The target is an anti-sigma factor antagonist from an Anaerolineae bacterium, possibly a single domain of the full protein.

Target sequence: MNNGNVPKTEEAWQGKNGSSTCLHTGSHHVNFWRSGMEIATDRYKHCAVLHLRGRVDSYTAPQLTEAIEALNREGIFKLVLNLSEVDFMSSAGFRALLIGQRNCKRYNRGEIVLANVPPRLREALDLTGFTPLFKIFDNLTAAVGHF

The starting design is a 69-residue minibinder: NSLEKAAAFKFLFLILYLDEEADLGIIIKGGKVSLNLGRISDKISEKKRKKIEKEVKKVQKILNKYLAQ

Co-folded model of the target and the binder:
């Protein structure tokens, strides 16, 4: 069961494969606050995994909040956020994580844990005091196995 | 340490104060932190915009002090 849980969303992530160039192919400047975000959700027996790709900013953070809230409405409060393909997180992204964590932890129902945090994002979390607020795992297997 | 706690509290207050009306990029490069205001809603008052800018500078200064130790 667990190892057969390669998320269906790996294929959903690769749904961009048909045109992985849809986001400013060849651009070496990253325009601040541009880029979309994709979220794919996999449900497991004891948790759900949200696979984020792209930028989490004021344009895209509402998608993350909505995804978390939808899972909460289903009674799922044990969440893994896979951040391996997140290349940027603004204050709007940090706020979405904070609010989501508060909601998931309420009544001891669960928590958000982070997996595959890129080094630059980890630096930002450490600097801003956010690291102690989340359990962070080096891979999805460990994060899912936490629950 | 008290500087770490102060930096964390100031940053937390700032992102909650920004709410959905402003967005802040966090860039760490060369051992320095830059807090860049990206999107700022044109619905906020000039008074609030000035306060946001002032607070961003304060938090950036504290974060750089913390990063330098």
């Amino acid at each position: 069961m667990n190892n057969g849980n390669v998320p269906k969303t790996e294929e959903a992530w690769q749904g961009k494969n048909g045109s992985s160039t849809c986001l400013h192919t060849g651009s070496h400047h990253v325009n601040f606050w541009r880029s979309g975000m994709e979220i794919a959700t996999d449900r497991y027996k004891h948790c759900a995994v949200l696979h984020l790709r792209g930028r989490v900013d004021s344009y895209t953070a509402p998608q993350l909040t909505e995804a978390i809230e939808a899972l909460n409405r289903e009674g799922i409060f044990k969440l893994v956020l896979n951040l391996s393909e997140v290349d940027f997180m603004s204050s709007a992204g940090f706020r979405a994580l904070l609010i989501g964590q508060r909601n998931c932890k309420r009544y001891n129902r669960g928590e958000i844990v982070l997996a595959n945090v890129p080094p630059r994002l980890r630096e930002a979390l450490d600097l801003t005091g956010f690291t102690p607020l989340f359990k962070i795992f080096d891979n999805l297997t460990a994060a899912v196995g936490h629950f | 340490n008290s500087l770490e706690k102060a930096a964390a509290f100031k940053f937390l207050f700032l992102i909650l104060y920004l709410d959905e009306e402003a967005d802040l990029g966090i860039i760490i490069k060369g051992g320095k932190v830059s807090l860049n205001l990206g999107r700022i809603s044109d619905k906020i008052s000039e008074k609030k915009r000035k306060k946001i800018e002032k607070e961003v500078k304060k938090v950036q200064k504290i974060l750089n002090k913390y990063l330098a130790q």

The site has a largely hydrophobic helical surface, formed by the target's Phe94, Leu98, Leu127, Thr128 and Phe130, and a polar edge that includes Ser58, Ser90, Ser91 and Arg95. The binder meets it with two helices and two strands. All structures and binding changes described here are computed, and none has been measured in the laboratory. Each variant is built from, and compared with, the best design so far.

## Variant 1: I28H

The binder's Ile28, in the first strand, rests against the target's Glu123, Ala124 and Leu127. After I28H, the binder is predicted to bind more loosely. Histidine hydrogen-bonds to Glu123 but leaves Ala124, and the binder's Phe11, Leu12 and Ile26 also lose contacts. The new bond apparently does not repay the lost hydrophobic packing, and Ile28 stays.

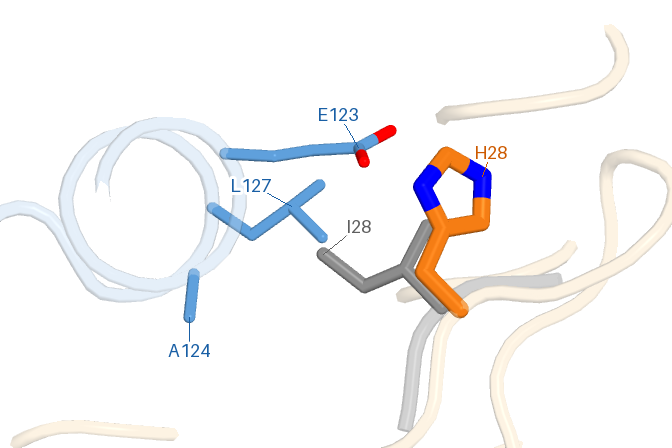
I28H beside the target's Glu123, Ala124 and Leu127, with the old side chain gray, the new one orange and target residues blue. Throughout, dashed lines are the polar contacts of just the one model drawn; a bond that most other predictions lack is treated as absent in the text.

## Variant 2: F11I

Phe11, in the binder's first helix, lies against the target's Phe94, Thr128 and Phe130. The predicted interaction with the F11I variant suffers greatly. Isoleucine keeps only Thr128, and the binder's Leu12 and Tyr66 lose contacts too. A shorter, branched side chain probably cannot reach the target's aromatic rings.

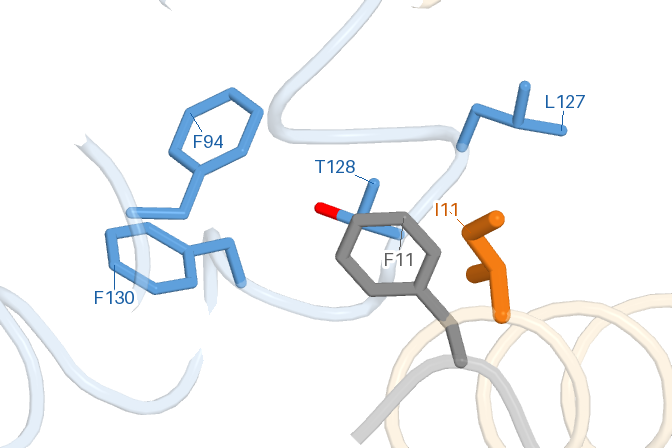
F11I with the target's Phe94, Thr128 and Phe130.

## Variant 3: E20T, I28A, L63V

The binder's loop residue Glu20 grazes the target's Arg95, Ile28 covers Glu123, Ala124 and Leu127, and Leu63, in the second helix, also meets Leu127. Together, these substitutions give much worse predicted binding. The binder cannot be placed reliably. Shrinking two side chains around Leu127 may be responsible, but no substitution is isolated.

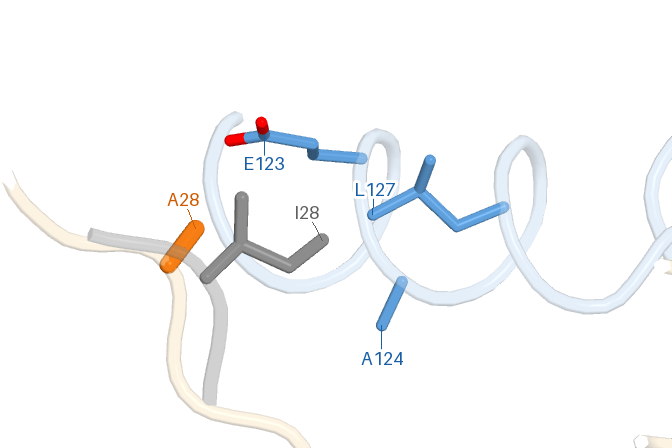
I28A with the target's Glu123, Ala124 and Leu127.

## Variant 4: L18A, A22P, L63A

The binder's Leu18 (first helix) and Ala22 (first strand) only brush the target's Ser91, while Leu63 contacts Leu127. Once all three substitutions are in the sequence, expected affinity is far lower, and no dependable complex emerges. Proline could distort the strand and the alanines could leave cavities, but these effects cannot be separated.

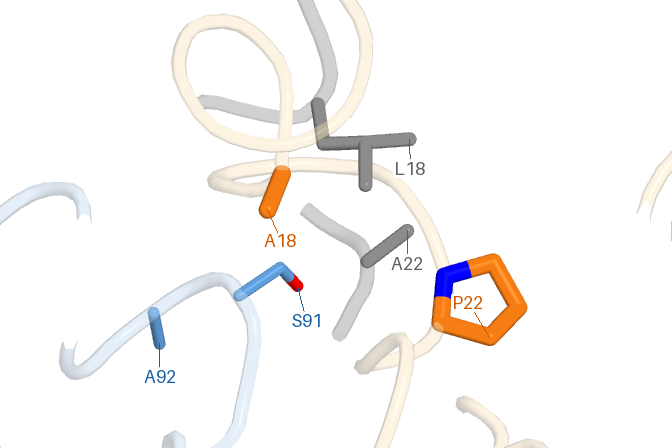
L18A and A22P near the target's Ser91 and Ala92.

## Variant 5: L12H

Leu12, in the binder's first helix, touches the target's Leu98. With L12H, modelled binding gets better. Histidine keeps Leu98, adds Phe130 and hydrogen-bonds to the backbone of Thr128, while the binder's Ile15 gains contact with Arg95. A ring that can both pack and donate a hydrogen bond seems to suit this edge of the hydrophobic surface. The variant becomes the best design so far.

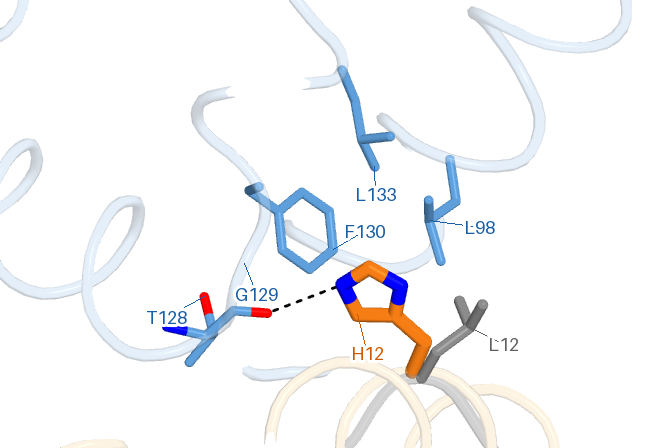
L12H with the target's Leu98, Thr128 and Phe130, the old binder laid onto the new pose.

## Variant 6: L18Y, G25L, I26R

The binder's Leu18 lightly touches the target's Ser91. In the first strand, Gly25 skims Phe88, and Ile26 sits against Ser90 and Phe94. This combination is a large predicted loss for binding, leaving the binder's position uncertain. Added bulk, or a charge beside Phe94, could each contribute.

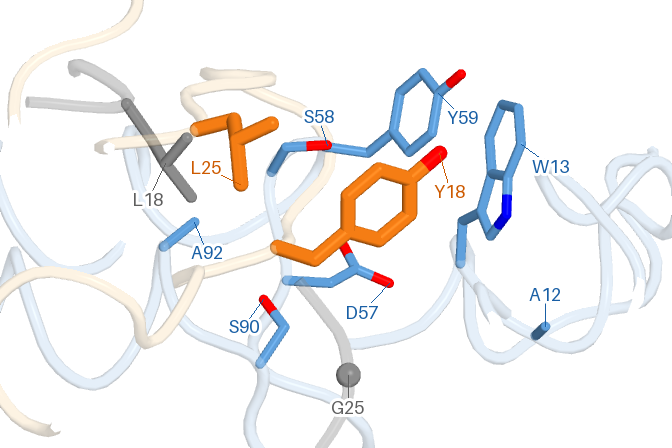
L18Y and G25L near the target's Asp57, Ser58, Tyr59 and Ser90, the variant laid onto the earlier design's pose.

## Variant 7: D19G, G38K, S41N

The binder's loop residue Asp19 forms a salt bridge with the target's Arg95, whereas Gly38 (second strand) and Ser41 (a loop) make no lasting contact. After these substitutions, the binder is predicted to bind more tightly. Lys38 now lies against the target's Phe88, Gly19 only grazes Arg95, and Asn41 stays clear. Lysine's long aliphatic stem may help, although credit belongs to the set, and the salt bridge appears dispensable here. All three are carried forward.

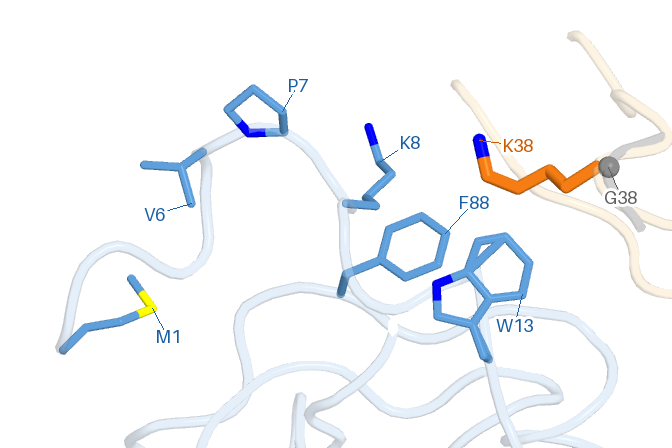
G38K with the target's Phe88 and Trp13.

## Variant 8: A8N

Ala8, in the binder's first helix, makes glancing contact with the target's Thr128 and Gly129. The computed interaction with the A8N variant suffers. Asparagine packs against Gly129 and hydrogen-bonds to its backbone, so the contacts do not explain the decline. Ala8 is retained.

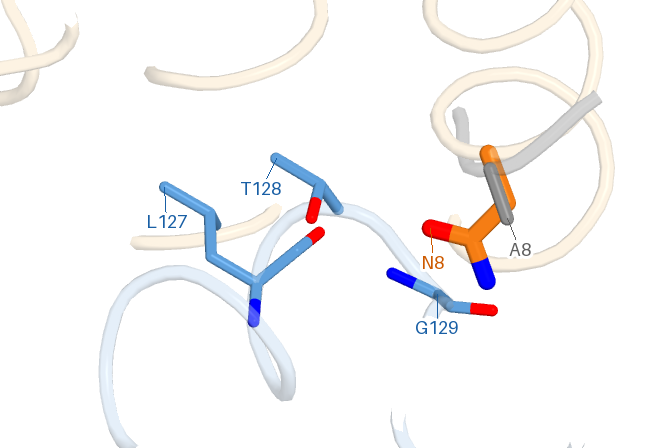
A8N beside the target's Thr128 and Gly129.

## Variant 9: D23E

Asp23, in the binder's first strand, hydrogen-bonds to the target's Ser58, Ser90 and Ser91 and to the backbones of Ser58 and Ala92. For D23E, the prediction is essentially no change. Glutamate keeps the bonds to Ser58 and Ser90, loses those to Ser91 and Ala92, and approaches the like-charged Asp57. New packing on Asp57 and Ser90 may offset these costs. Asp23 stays.

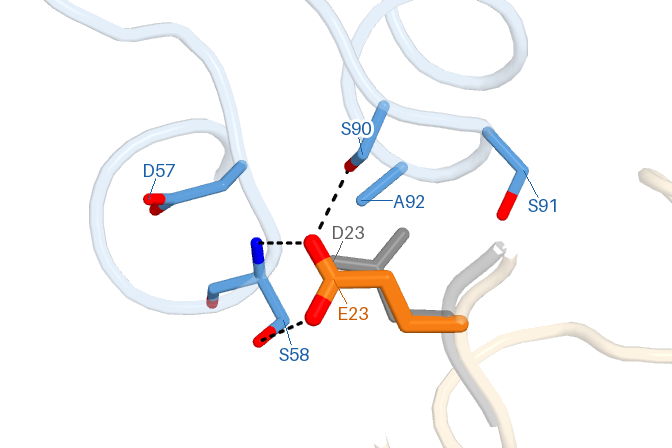
D23E among the target's Asp57, Ser58, Ser90, Ser91 and Ala92.

## Variant 10: F11V

In the best design so far, the binder's Phe11 contacts the target's Thr128 and Phe130. Once F11V is in the sequence, predicted affinity is much lower. Valine reaches only Thr128, the binder's Ile15 shifts from Phe94 and Leu98 toward Thr128, and Leu24 loses its packing on Ser91. As with isoleucine, removing the ring seems to unsettle the surrounding interface.

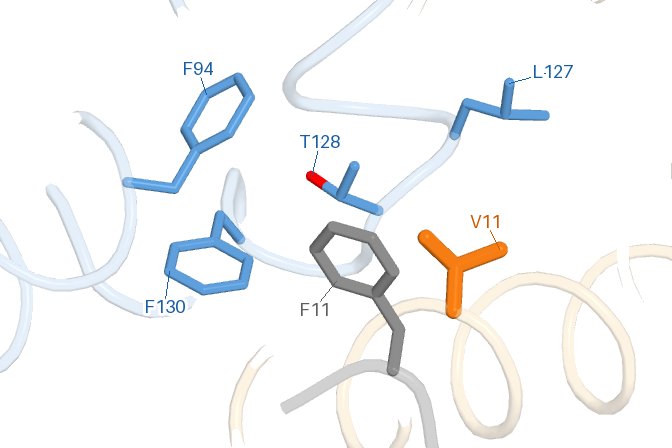
F11V with the target's Phe94, Thr128 and Phe130.

## Variant 11: Y66K

Tyr66, in the binder's second helix, leans on the target's Leu127. With Y66K, binding is expected to improve. Lysine preserves that contact and hydrogen-bonds to the backbones of Asp126 and Leu127. Its stem can cover the leucine while its amino group probably satisfies carbonyls exposed near the end of the target helix. This becomes the best design so far.

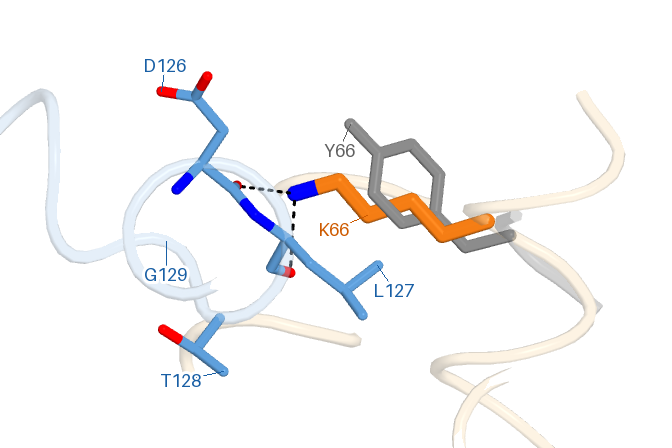
Y66K with the target's Asp126 and Leu127.

## Variant 12: A8N, D23E, G25T

The binder's Ala8 brushes the target's Thr128 and Gly129, Asp23 bonds to the serine cluster, and Gly25 skims Phe88. These substitutions together are a severe loss for computed binding, and no arrangement is predicted with confidence. Neither A8N nor D23E was so damaging alone, which casts suspicion on G25T, although the combination could be responsible.

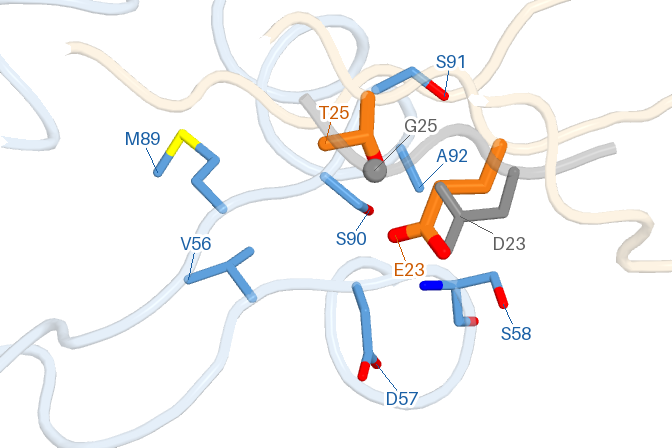
D23E and G25T near the target's Asp57, Ser58, Ser90 and Ser91, the variant laid onto the earlier design's pose.

## Variant 13: I15K

Ile15, in the binder's first helix, nestles among the target's Ser91, Phe94, Arg95, Leu98 and Phe130. After I15K, the binder is predicted to bind far more loosely and has no well-defined placement. Lysine would put a positive charge into a hydrophobic hollow beside Arg95, a likely reason for the loss.

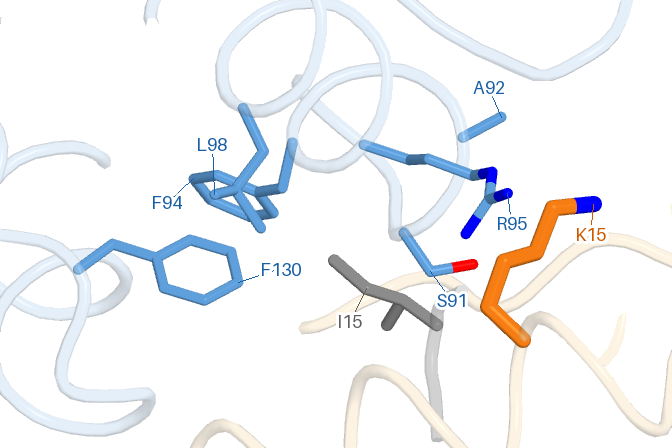
I15K among the target's Phe94, Arg95, Leu98 and Phe130.

## Variant 14: K66G

The binder's Lys66 covers the target's Leu127 and bonds to the backbone there and at Asp126. The modelled interaction with the K66G variant suffers. Glycine makes no persistent contact, and the binder's Leu63 also leaves Leu127. This supports a role for the lysine side chain, though glycine may additionally loosen the helix. Lys66 is kept.

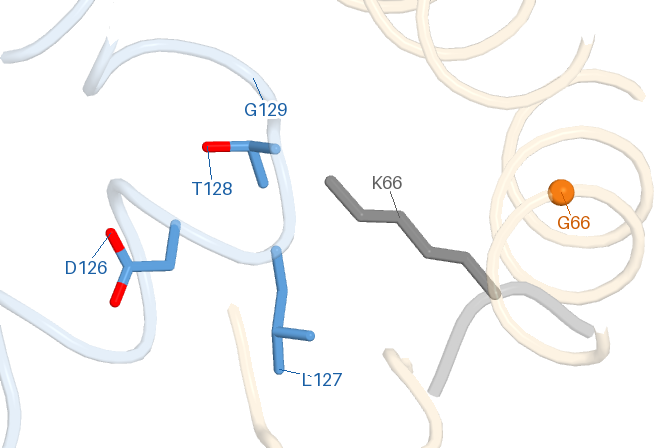
K66G with the target's Asp126 and Leu127.

## Variant 15: A8N

The binder's Ala8 still only grazes the target's Thr128 and Gly129, now in a design carrying Lys66. Here A8N gives no appreciable change in predicted binding. Asn8 and the binder's His12 both pack against Gly129, but the asparagine forms no hydrogen bond. The contacts leave the difference from variant 8 unexplained, and Ala8 remains.

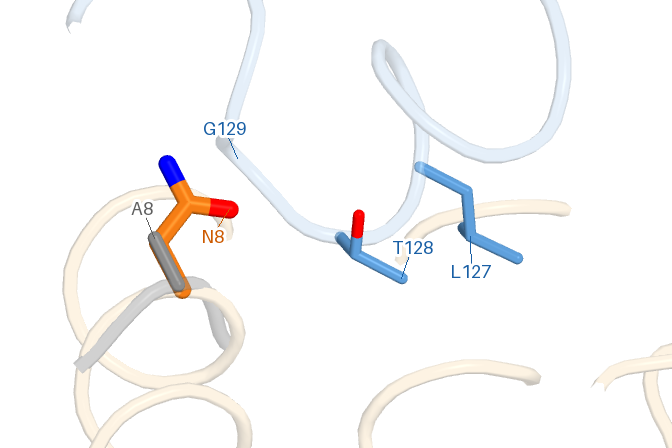
A8N with the target's Leu127, Thr128 and Gly129.

## Variant 16: N1S, L24V, G25T

The binder's terminal Asn1 has no stable target contact. Leu24, in the first strand, packs on the target's Ser91 and bonds to it through the main chain, and Gly25 lies near Phe88. With these substitutions in place, expected affinity is far lower and the complex is poorly defined. Adjacent β-branched residues might disturb the strand's fit against Ser91, but neither is tested alone.

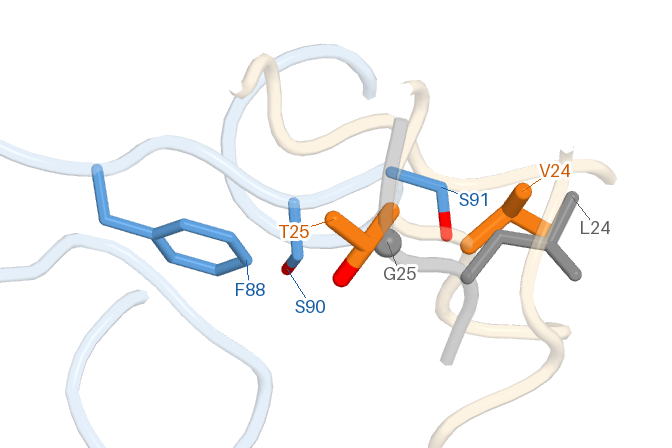
L24V and G25T near the target's Phe88, Ser90 and Ser91, the variant laid onto the earlier design's pose.

## Variant 17: I28M

The binder's Ile28 still rests on the target's Glu123, Ala124 and Leu127. With I28M, computed binding stays about where it was. Methionine preserves these contacts, unlike histidine, suggesting that a nonpolar side chain matters more than its exact shape. Ile28 is retained.

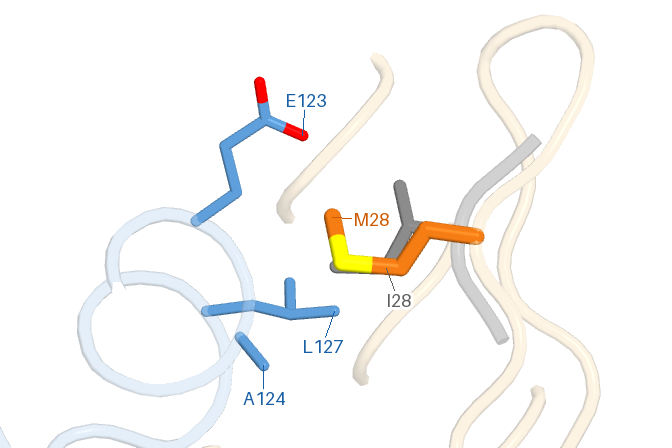
I28M against the target's Glu123, Ala124 and Leu127.

## Variant 18: E4A

Glu4, early in the binder's first helix, makes no sustained contact with the target. E4A is predicted to be binding-neutral. Alanine is likewise out of contact, as fits a position outside the interface, and the substitution is not adopted.

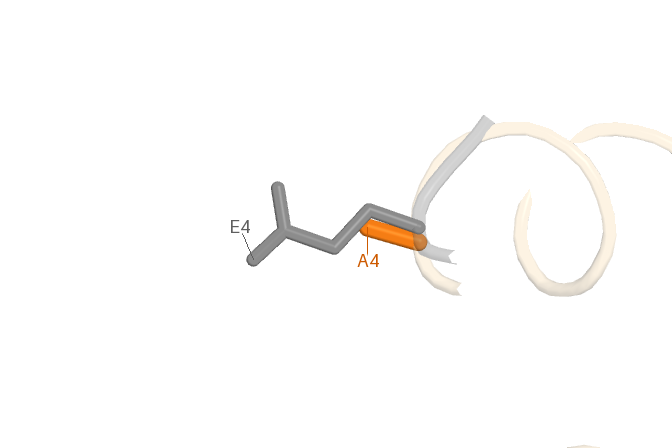
E4A, with no target residue close enough to be drawn.

## The resulting design

The best design overall is variant 11, which carries L12H, D19G, G38K, S41N and Y66K. Its predicted binding is far better than that of the starting design, and its interface is modelled with confidence.

Final sequence: NSLEKAAAFKFHFLILYLGEEADLGIIIKGGKVSLNLKRINDKISEKKRKKIEKEVKKVQKILNKKLAQ

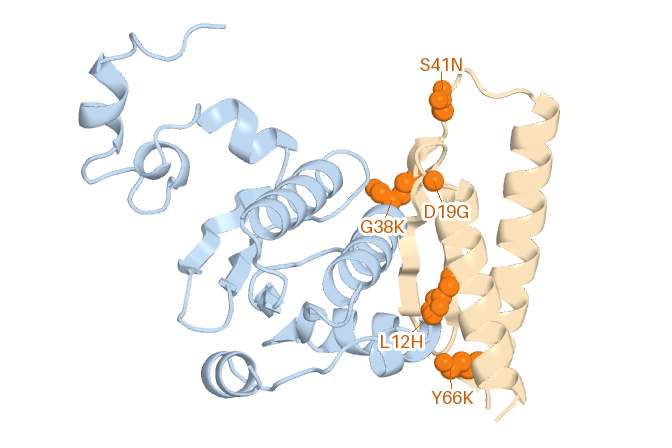
The whole final complex, with the target pale blue, the binder pale orange and side chains that differ from the start as orange spheres.

The predictions favor a hydrophobic center on the binder, with a large aromatic residue at position 11 and a nonpolar one at 15 facing the target's Phe94 and Phe130. They also favor isoleucine or methionine at 28, which covers the target's Leu127 together with the binder's Val33, Leu63 and Leu67. At the rim, they prefer side chains that both pack and bond to the target's backbone, namely histidine at 12 and lysine at 66. The target's serine cluster accepts aspartate or glutamate at binder position 23, beside the main-chain bonds of Leu24. Lysine at 38, against the target's Phe88, is supported only together with Gly19 and Asn41.

The predictions argue against smaller branched residues at binder position 11, lysine at 15, histidine at 28 and glycine at 66, and asparagine at 8 offers no benefit. Gly25 and Leu63 are best left alone, since every variant altering either is predicted to bind far worse, although always in combination with other substitutions.